# Shaping a nanobody around an aspartate of FliS

An aspartate projects from a helix of FliS, a flagellar secretion chaperone from Actinomycetes, placing a negative charge beside a patch of leucines and aromatic rings. This is the site our nanobody is modelled against.

Target sequence: MMTNARAAYTEASVATASPARLLVMLYERLVLDVQRGLEAQQRGDFQETHRQLTHAQDIVMELQASLKADQFRGGYDLSALYGFLHRQLVMANIHKDASITDDCLALVTDLCETWRQAALESVSGPARTA

Starting nanobody: EVQLVESGGGLVQPGGSLRLSCAASGFTFSYSTTSWVRQAPGKGLEWVATIYGFTGDKDYVDSVKGRFTISRDNAKKSLYLQMNSLRAEDTAVYYCAKERLFLGDIVSRGQGTLVTVSS

Here is the predicted structure of the unmutated complex.
């Protein structure tokens, strides 16, 4: 039997933000994780690199698992992007390779900006026709 | 700077074939979703075909399915459109375009190459 604590948390979460806003916030955290991981790699702090890049990997895995790829144009391509990004973040961490991390940062930044633009389009203007 | 340069247009008889090429530079071609769009005389832009950056999946407007094939060569940073069984209604300026990641908006396109299908 599932506990009511999870249901209450989910209800509060839904009441405070739209699904598009929640997705943008998750992408913003992903960008921050990769950015912090890159900075840690560049200073040789591989313990911090591991912490940030594994958190980034967890976010990417959740994004891929929750994606309903058949529900929009380019959805399968986005799923493939998530798979690629996950593999690259693993390789960046294992090989301590800042060039891979930097390429990942560029990609997640572009994704984040894409979803920011989509969220802005969904909250356009006060003009509502009824 | 994103650049897209189309070539391969010309005059062809109905039933004929042409292969359009697009040389790309200034962006990561192998991850990018790219497309062909066309504009017939006096008409708006019509989407023709797309090849998706990560999957390589292909999609076509119904009127060209089975006649046109989109393809790419990542090493040459080149996009192609093989057009077979051409019809008069395929007459248009054809543009190579880069799409915004998964949203489908055209963010860049070339100057175009004219295809004329006429007896």
């Amino acid at each position: 039997m599932m506990t009511n604590a999870r249901a209450a948390y989910t209800e509060a979460s839904v009441a405070t933000a739209s699904p598009a806003r929640l997705l943008v916030m998750l992408y913003e955290r992903l960008v921050l994780d990769v950015q912090r991981g890159l900075e840690a790699q560049q200073r040789g702090d591989f313990q911090e690199t591991h912490r940030q890049l594994t958190h980034a990997q967890d976010i990417v895995m959740e994004l891929q698992a929750s994606l309903k790829a058949d529900q929009f144009r380019g959805g399968y391509d986005l799923s493939a992007l998530y798979g690629f990004l996950h593999r690259q973040l693993v390789m960046a961490n294992i090989h301590k390779d800042a060039s891979i991390t930097d390429d990942c940062l560029a990609l997640v930044t572009d994704l984040c900006e894409t979803w920011r633009q989509a969220a802005l389009e969904s909250v356009s203007g006060p003009a509502r026709t009824a | 700077e994103v650049q897209l340069v189309e070539s391969g247009g010309g005059l062809v008889q109905p039933g004929g074939s042409l292969r359009l090429s697009c040389a790309a530079s200034g962006f990561t071609f192998s991850y990018s979703t790219t497309s062909w769009v066309r504009q017939a005389p006096g008409k708006g832009l019509e989407w023709v075909a797309t090849i998706y950056g990560f999957t390589g999946d292909k999609d076509y407007v119904d009127s060209v399915k089975g006649r046109f094939t989109i393809s790419r060569d990542n090493a040459k940073k080149s996009l192609y459109l093989q057009m077979n069984s051409l019809r008069a209604e395929d007459t248009a300026v054809y543009y190579c375009a880069k799409e915004r990641l998964f949203l489908g908006d055209i963010v860049s396109r070339g100057q175009g190459t004219l295809v004329t299908v006429s007896s």

Structures and binding outcomes here all come from computation, with nothing measured at the bench. Numbering is sequential along each chain and follows no antibody scheme.

The aspartate is FliS D77, and the nanobody's second binding loop, CDR2, surrounds it with Y52, F54 and T55. Nearby, R73 in a target loop forms hydrogen bonds with nanobody T50 and Y52 and a salt bridge with E99. CDR3 lays L101, F102 and L103 across the target's helices, while Y31 of CDR1 meets FliS F84.

Each candidate is made by mutating the template, the best nanobody so far, and is compared with it.

## Candidate 1: T55Y

The mutation puts a large aromatic ring in place of T55, which rests against FliS D77 and hydrogen-bonds to it through both backbone and side chain. The candidate scores below the template and is set aside. No reliable binding pose emerges, but tyrosine is plausibly too bulky for so close an approach to the aspartate.

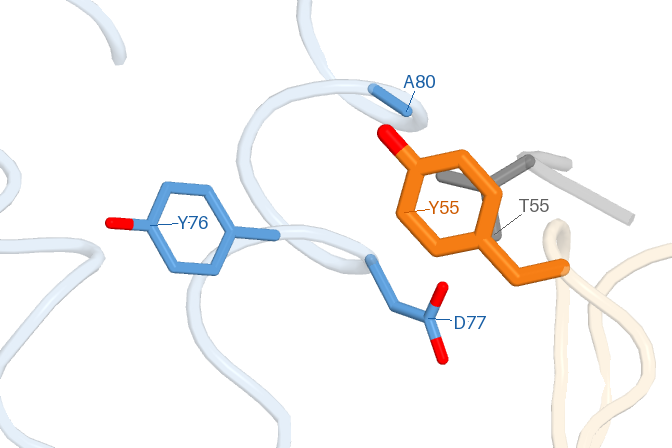
T55Y beside FliS Y76, D77 and A80, with the old side chain gray, the new one orange and target residues blue. Only one of the repeated predictions is pictured each time, with dashes for its possible hydrogen bonds; the text counts only contacts that most of the models share.

## Candidate 2: T50W/L101Y

Both side chains grow: T50 hydrogen-bonds to FliS R73, and L101 lies against the target's L81 and L111. The pair is predicted to be damaging, so the template stays. The nanobody's placement becomes uncertain. Either ring could crowd its neighbours, and their effects cannot be separated.

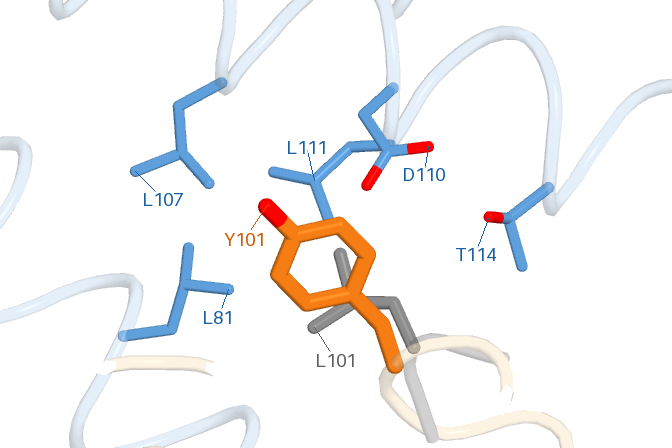
L101Y, with the variant laid onto the earlier pose, among FliS L81, L107, D110, L111 and T114.

## Candidate 3: Y31T

Y31, which leans on FliS F84, becomes a small polar threonine. The modelled interface improves, and Y31T enters the template. T31 makes no consistent target contact in this model, and nanobody F102 loses its packing against FliS T114. The contacts do not explain the gain.

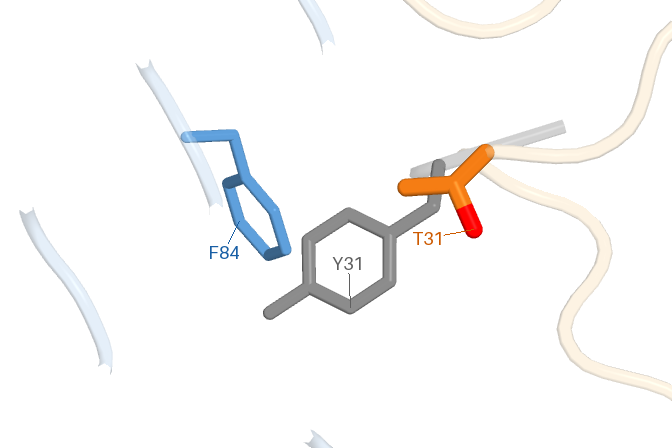
Y31T next to FliS F84.

## Candidate 4: Y52W

Tryptophan replaces Y52, which covers FliS R73, G74 and D77 and hydrogen-bonds to R73. The mutation is predicted to be tolerated, with no clear change, and the template keeps tyrosine. W52 covers the same residues without the hydrogen bond, suggesting that an aromatic face matters more here than the hydroxyl.

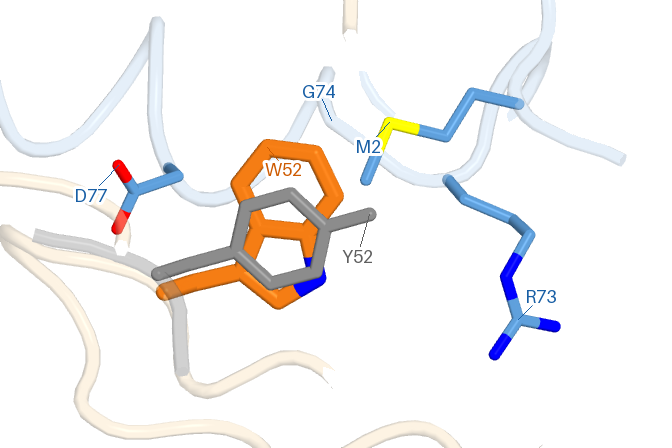
Y52W with FliS R73, G74 and D77.

## Candidate 5: G56Y/L101Q

G56, which only grazes FliS D77, gains a ring, while L101, now against the target's D110 and L111, turns polar. This candidate comes out far behind in the prediction and is dropped. It has no dependable pose to inspect. Glutamine may be a poor partner for a leucine surface, or tyrosine may strain a turn that glycine adopts easily.

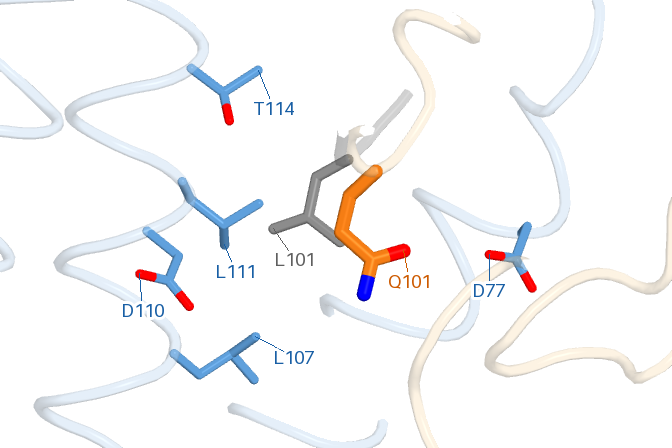
L101Q near FliS L107, D110, L111 and T114.

## Candidate 6: G53A

A methyl group is added at G53, a CDR2 residue in marginal contact with FliS D77. The candidate scores above the template and replaces it. A53 also just brushes the aspartate, so new packing is an unlikely explanation. Alanine allows fewer backbone conformations than glycine and may steady the loop.

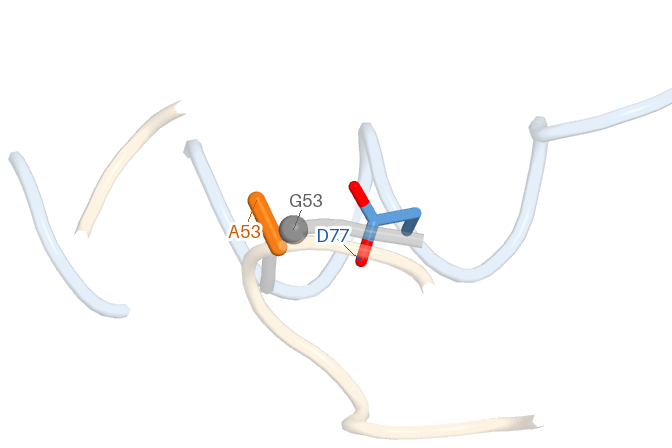
G53A beside FliS D77.

## Candidate 7: T55L

Leucine offers a purely hydrocarbon side chain where T55 packs and hydrogen-bonds against FliS D77. The modelled interface deteriorates sharply, and threonine stays. The complex cannot be modelled with confidence. A larger, greasy group could shield the carboxylate from water while offering nothing polar in return.

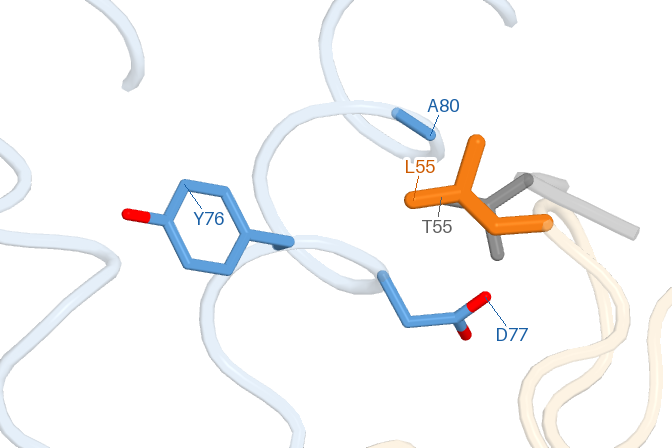
T55L with FliS Y76, D77 and A80.

## Candidate 8: F102P

In the current template, F102 touches FliS F72, L78, T114 and W115. Changing it to proline is predicted to be damaging, and the mutation is not kept. P102 retains the target's T114 and W115 but loses F72 and L78. Its neighbour L101 gains a backbone hydrogen bond to FliS T114 while leaving L111. Proline's constrained backbone probably reshapes CDR3 at the expense of packing against the target's leucines.

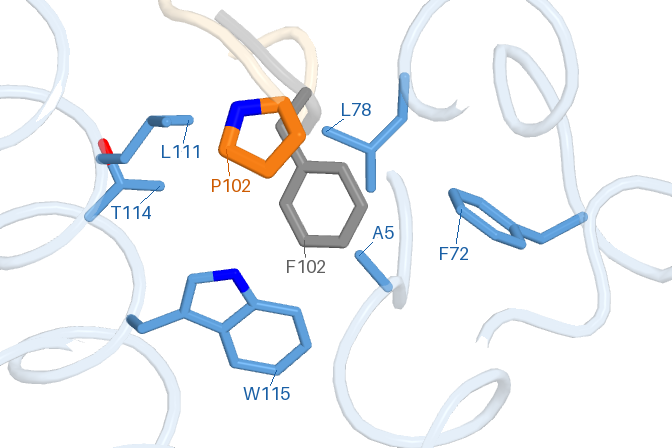
F102P among FliS F72, L78, L111, T114 and W115.

## Candidate 9: F54Y/R100T

F54 sits among FliS D77, A80, L81 and F84, with its backbone hydrogen-bonded to D77. It gains a hydroxyl, while R100, now only skimming FliS T114, loses its charge. The pair scores far below the template and is discarded. No trustworthy pose results. Burying a hydroxyl among nonpolar residues could be costly, although the loss of arginine may also contribute.

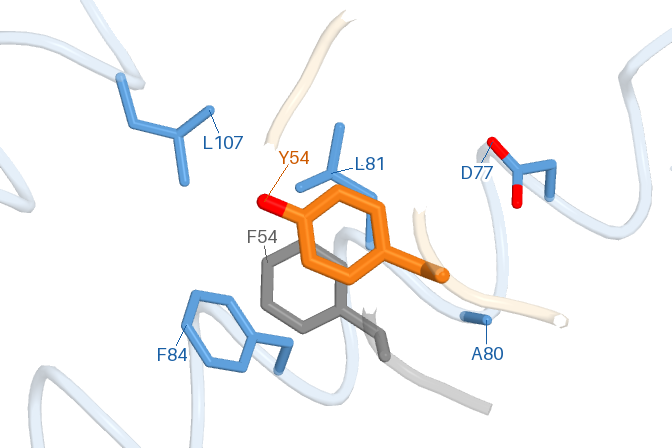
F54Y among FliS D77, A80, L81, F84 and L107.

## Candidate 10: T55K

A positively charged lysine takes over from T55, the hydrogen-bonding partner of acidic FliS D77. In the prediction it comes out far behind, leaving the template unchanged. The binding arrangement is unresolved. Opposite charges help only when geometry lets them meet, and lysine may be too long for an aspartate lying against the loop's backbone.

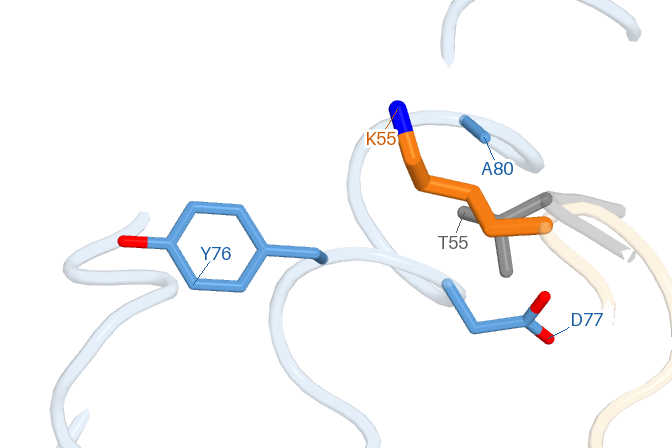
T55K near FliS Y76, D77 and A80.

## Candidate 11: F102V

Compact, branched valine replaces the F102 ring that contacts FliS F72, L78, T114 and W115. The mutation is predicted to be advantageous and is carried forward. V102 touches only the target's L78 and W115. Unlike proline, it preserves the L78 contact and an ordinary backbone, so the fit at this spot may count for more than the area covered.

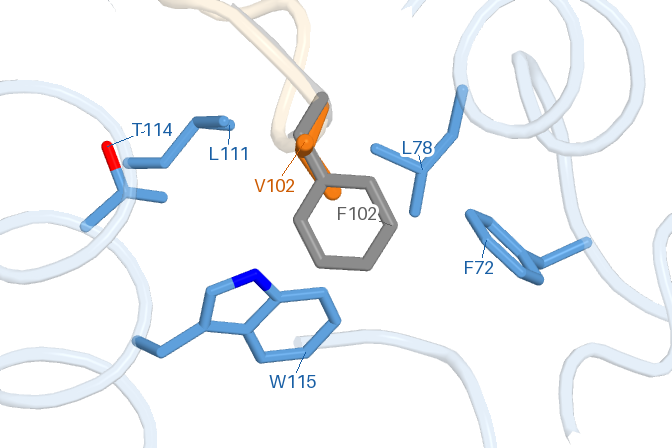
F102V with FliS F72, L78, L111, T114 and W115.

## Candidate 12: T31Y/T55S

T31, which by now touches FliS F84, returns to tyrosine. T55, packed against the target's Y76 and D77 and hydrogen-bonded to the latter, loses a methyl group. Together they come out ahead in the prediction, and both join the template.

Y31 rests on F84. S55 keeps the packing and backbone hydrogen bond with D77, but neither the side-chain bond nor the Y76 contact. Small size may therefore matter more at position 55 than that side-chain bond, though neither mutation can take the credit alone.

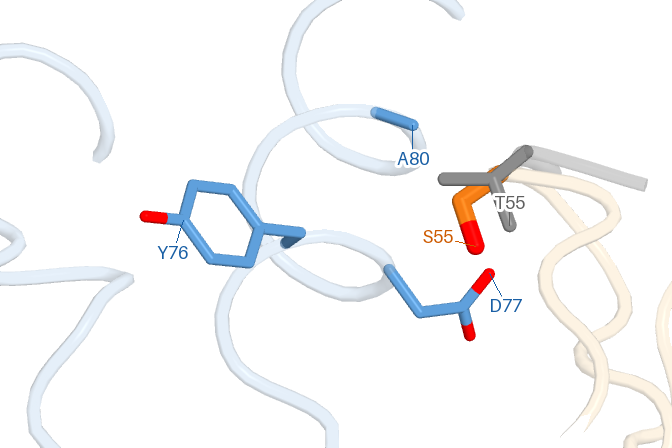
T55S beside FliS Y76, D77 and A80.

## Candidate 13: Y31H/Y52F

Two tyrosines change: Y31, against FliS F84, and Y52, which spans the target's R73, G74 and D77 and hydrogen-bonds to R73. The modelled interface improves, making this the template. H31 and F52 keep their predecessors' packing partners, the hydrogen bond disappears, and nanobody F54 now also reaches FliS L107. Slightly smaller rings may let the loops settle closer, but the gain belongs to the pair.

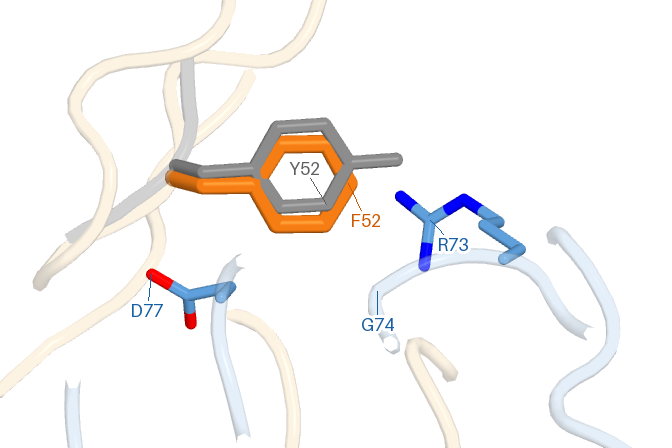
Y52F with FliS R73, G74 and D77.

## Candidate 14: A53V/D59E

A53, whose backbone now hydrogen-bonds to FliS D77, grows to valine, and D59, with no stable target contact, lengthens to glutamate. The candidate scores about level with the template and is not adopted. E59 forms a salt bridge with FliS R73, while V53 loses the hydrogen bond and scarcely meets D77. A gain and a loss may cancel, or both may matter little.

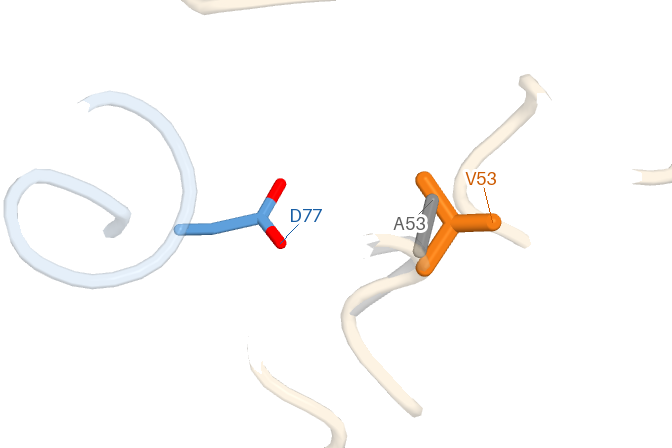
A53V next to FliS D77.

## Candidate 15: S55R

Arginine replaces S55, which nestles against FliS D77 with a backbone hydrogen bond. The modelled interface deteriorates, so serine is retained. R55 keeps the backbone bond but packs against the target's Y76 and A80 instead, forming no salt bridge. The long side chain appears to carry its charge past the aspartate.

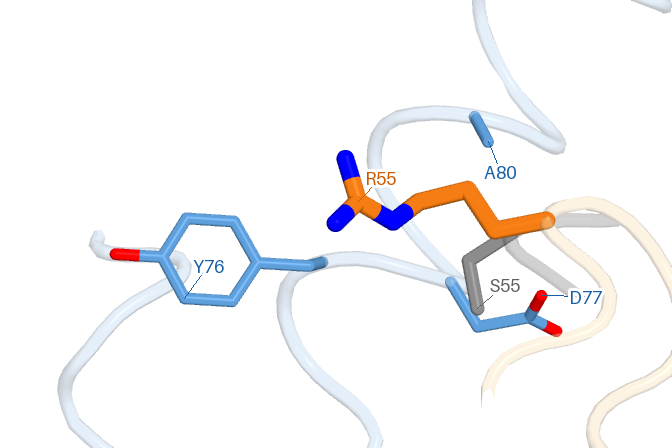
S55R among FliS Y76, D77 and A80.

## Candidate 16: A53Y/V102W

Large aromatics replace A53, backbone-bonded to FliS D77, and V102, seated against the target's L78 and W115. The combination is predicted to be severely damaging, and neither is kept. The nanobody finds no well-defined position. Crowding at either site is a reasonable guess.

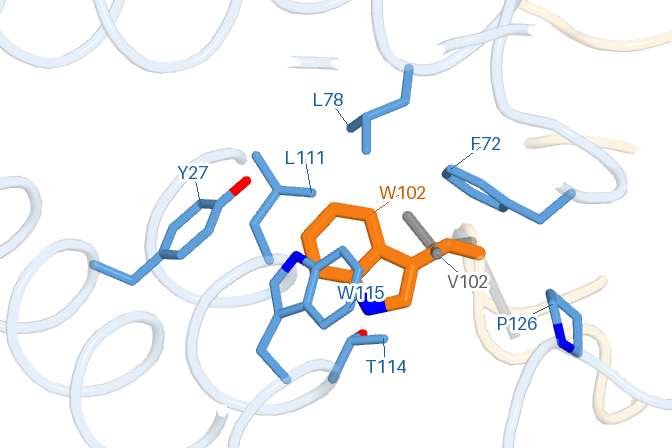
V102W, with the variant superimposed on the earlier pose, near FliS F72, L78, L111, T114 and W115.

## Candidate 17: R100L/I106F

These CDR3 mutations alter R100, in glancing contact with FliS T114, and I106, which has no lasting target contact. The candidate scores far below the template, which stands. Its pose is uncertain, and the old contacts do not account for the loss. One or both residues might support the shape of CDR3.

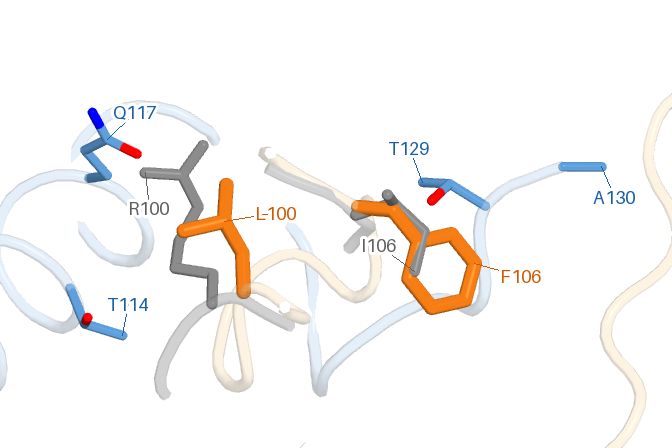
R100L/I106F, overlaid on the earlier pose, with FliS T114, Q117, T129 and A130.

## Candidate 18: F54M

Flexible methionine replaces F54, which contacts FliS D77, A80, L81, F84 and L107 and hydrogen-bonds to D77 through its backbone. The mutation comes out far behind in the prediction and is rejected. No convincing pose remains. Because both residues are hydrophobic, the result suggests that this hollow needs the shape and rigidity of a flat ring.

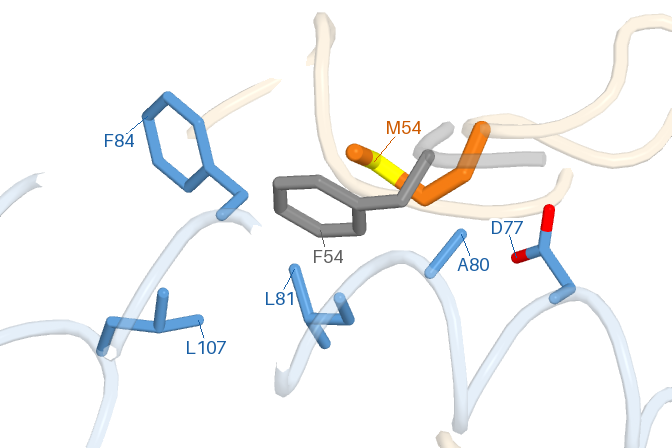
F54M among FliS D77, A80, L81, F84 and L107.

## What FliS wants from a binder

The best design overall is candidate 13, which scores far above the start and has a confidently predicted interface. It differs from the starting nanobody by Y31H/Y52F/G53A/T55S/F102V.

Final nanobody: EVQLVESGGGLVQPGGSLRLSCAASGFTFSHSTTSWVRQAPGKGLEWVATIFAFSGDKDYVDSVKGRFTISRDNAKKSLYLQMNSLRAEDTAVYYCAKERLVLGDIVSRGQGTLVTVSS

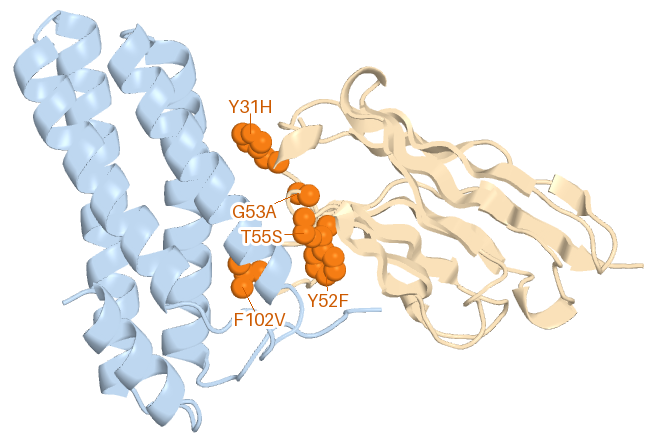
The final complex, with FliS pale blue, the nanobody pale orange and side chains that differ from the start as orange spheres.

The predictions favor a CDR2 that holds FliS D77 through the backbone of residues 53 to 55. They prefer alanine at 53 and a small serine or threonine at 55, flanking a phenylalanine at 54 that packs against the target's A80, L81, F84 and L107. Position 52 suits an aromatic ring and needs no hydroxyl, while nanobody T50 and E99 supply polar partners for FliS R73.

In CDR3, the favored design uses aliphatic side chains: L101 against FliS L81 and L111, V102 against L78 and W115, and L103 against T114. Nanobody H31 meets FliS F84, although the preference at that position is less clear.

The predictions argue against long or bulky residues at 55, even positively charged ones, and against methionine at 54 or proline at 102. Large aromatics at 50, 53, 56 or 101, tryptophan at 102, tyrosine at 54, glutamine at 101 and the mutations tried at 100 and 106 also warrant caution, though each appears only in a pair and cannot be blamed individually.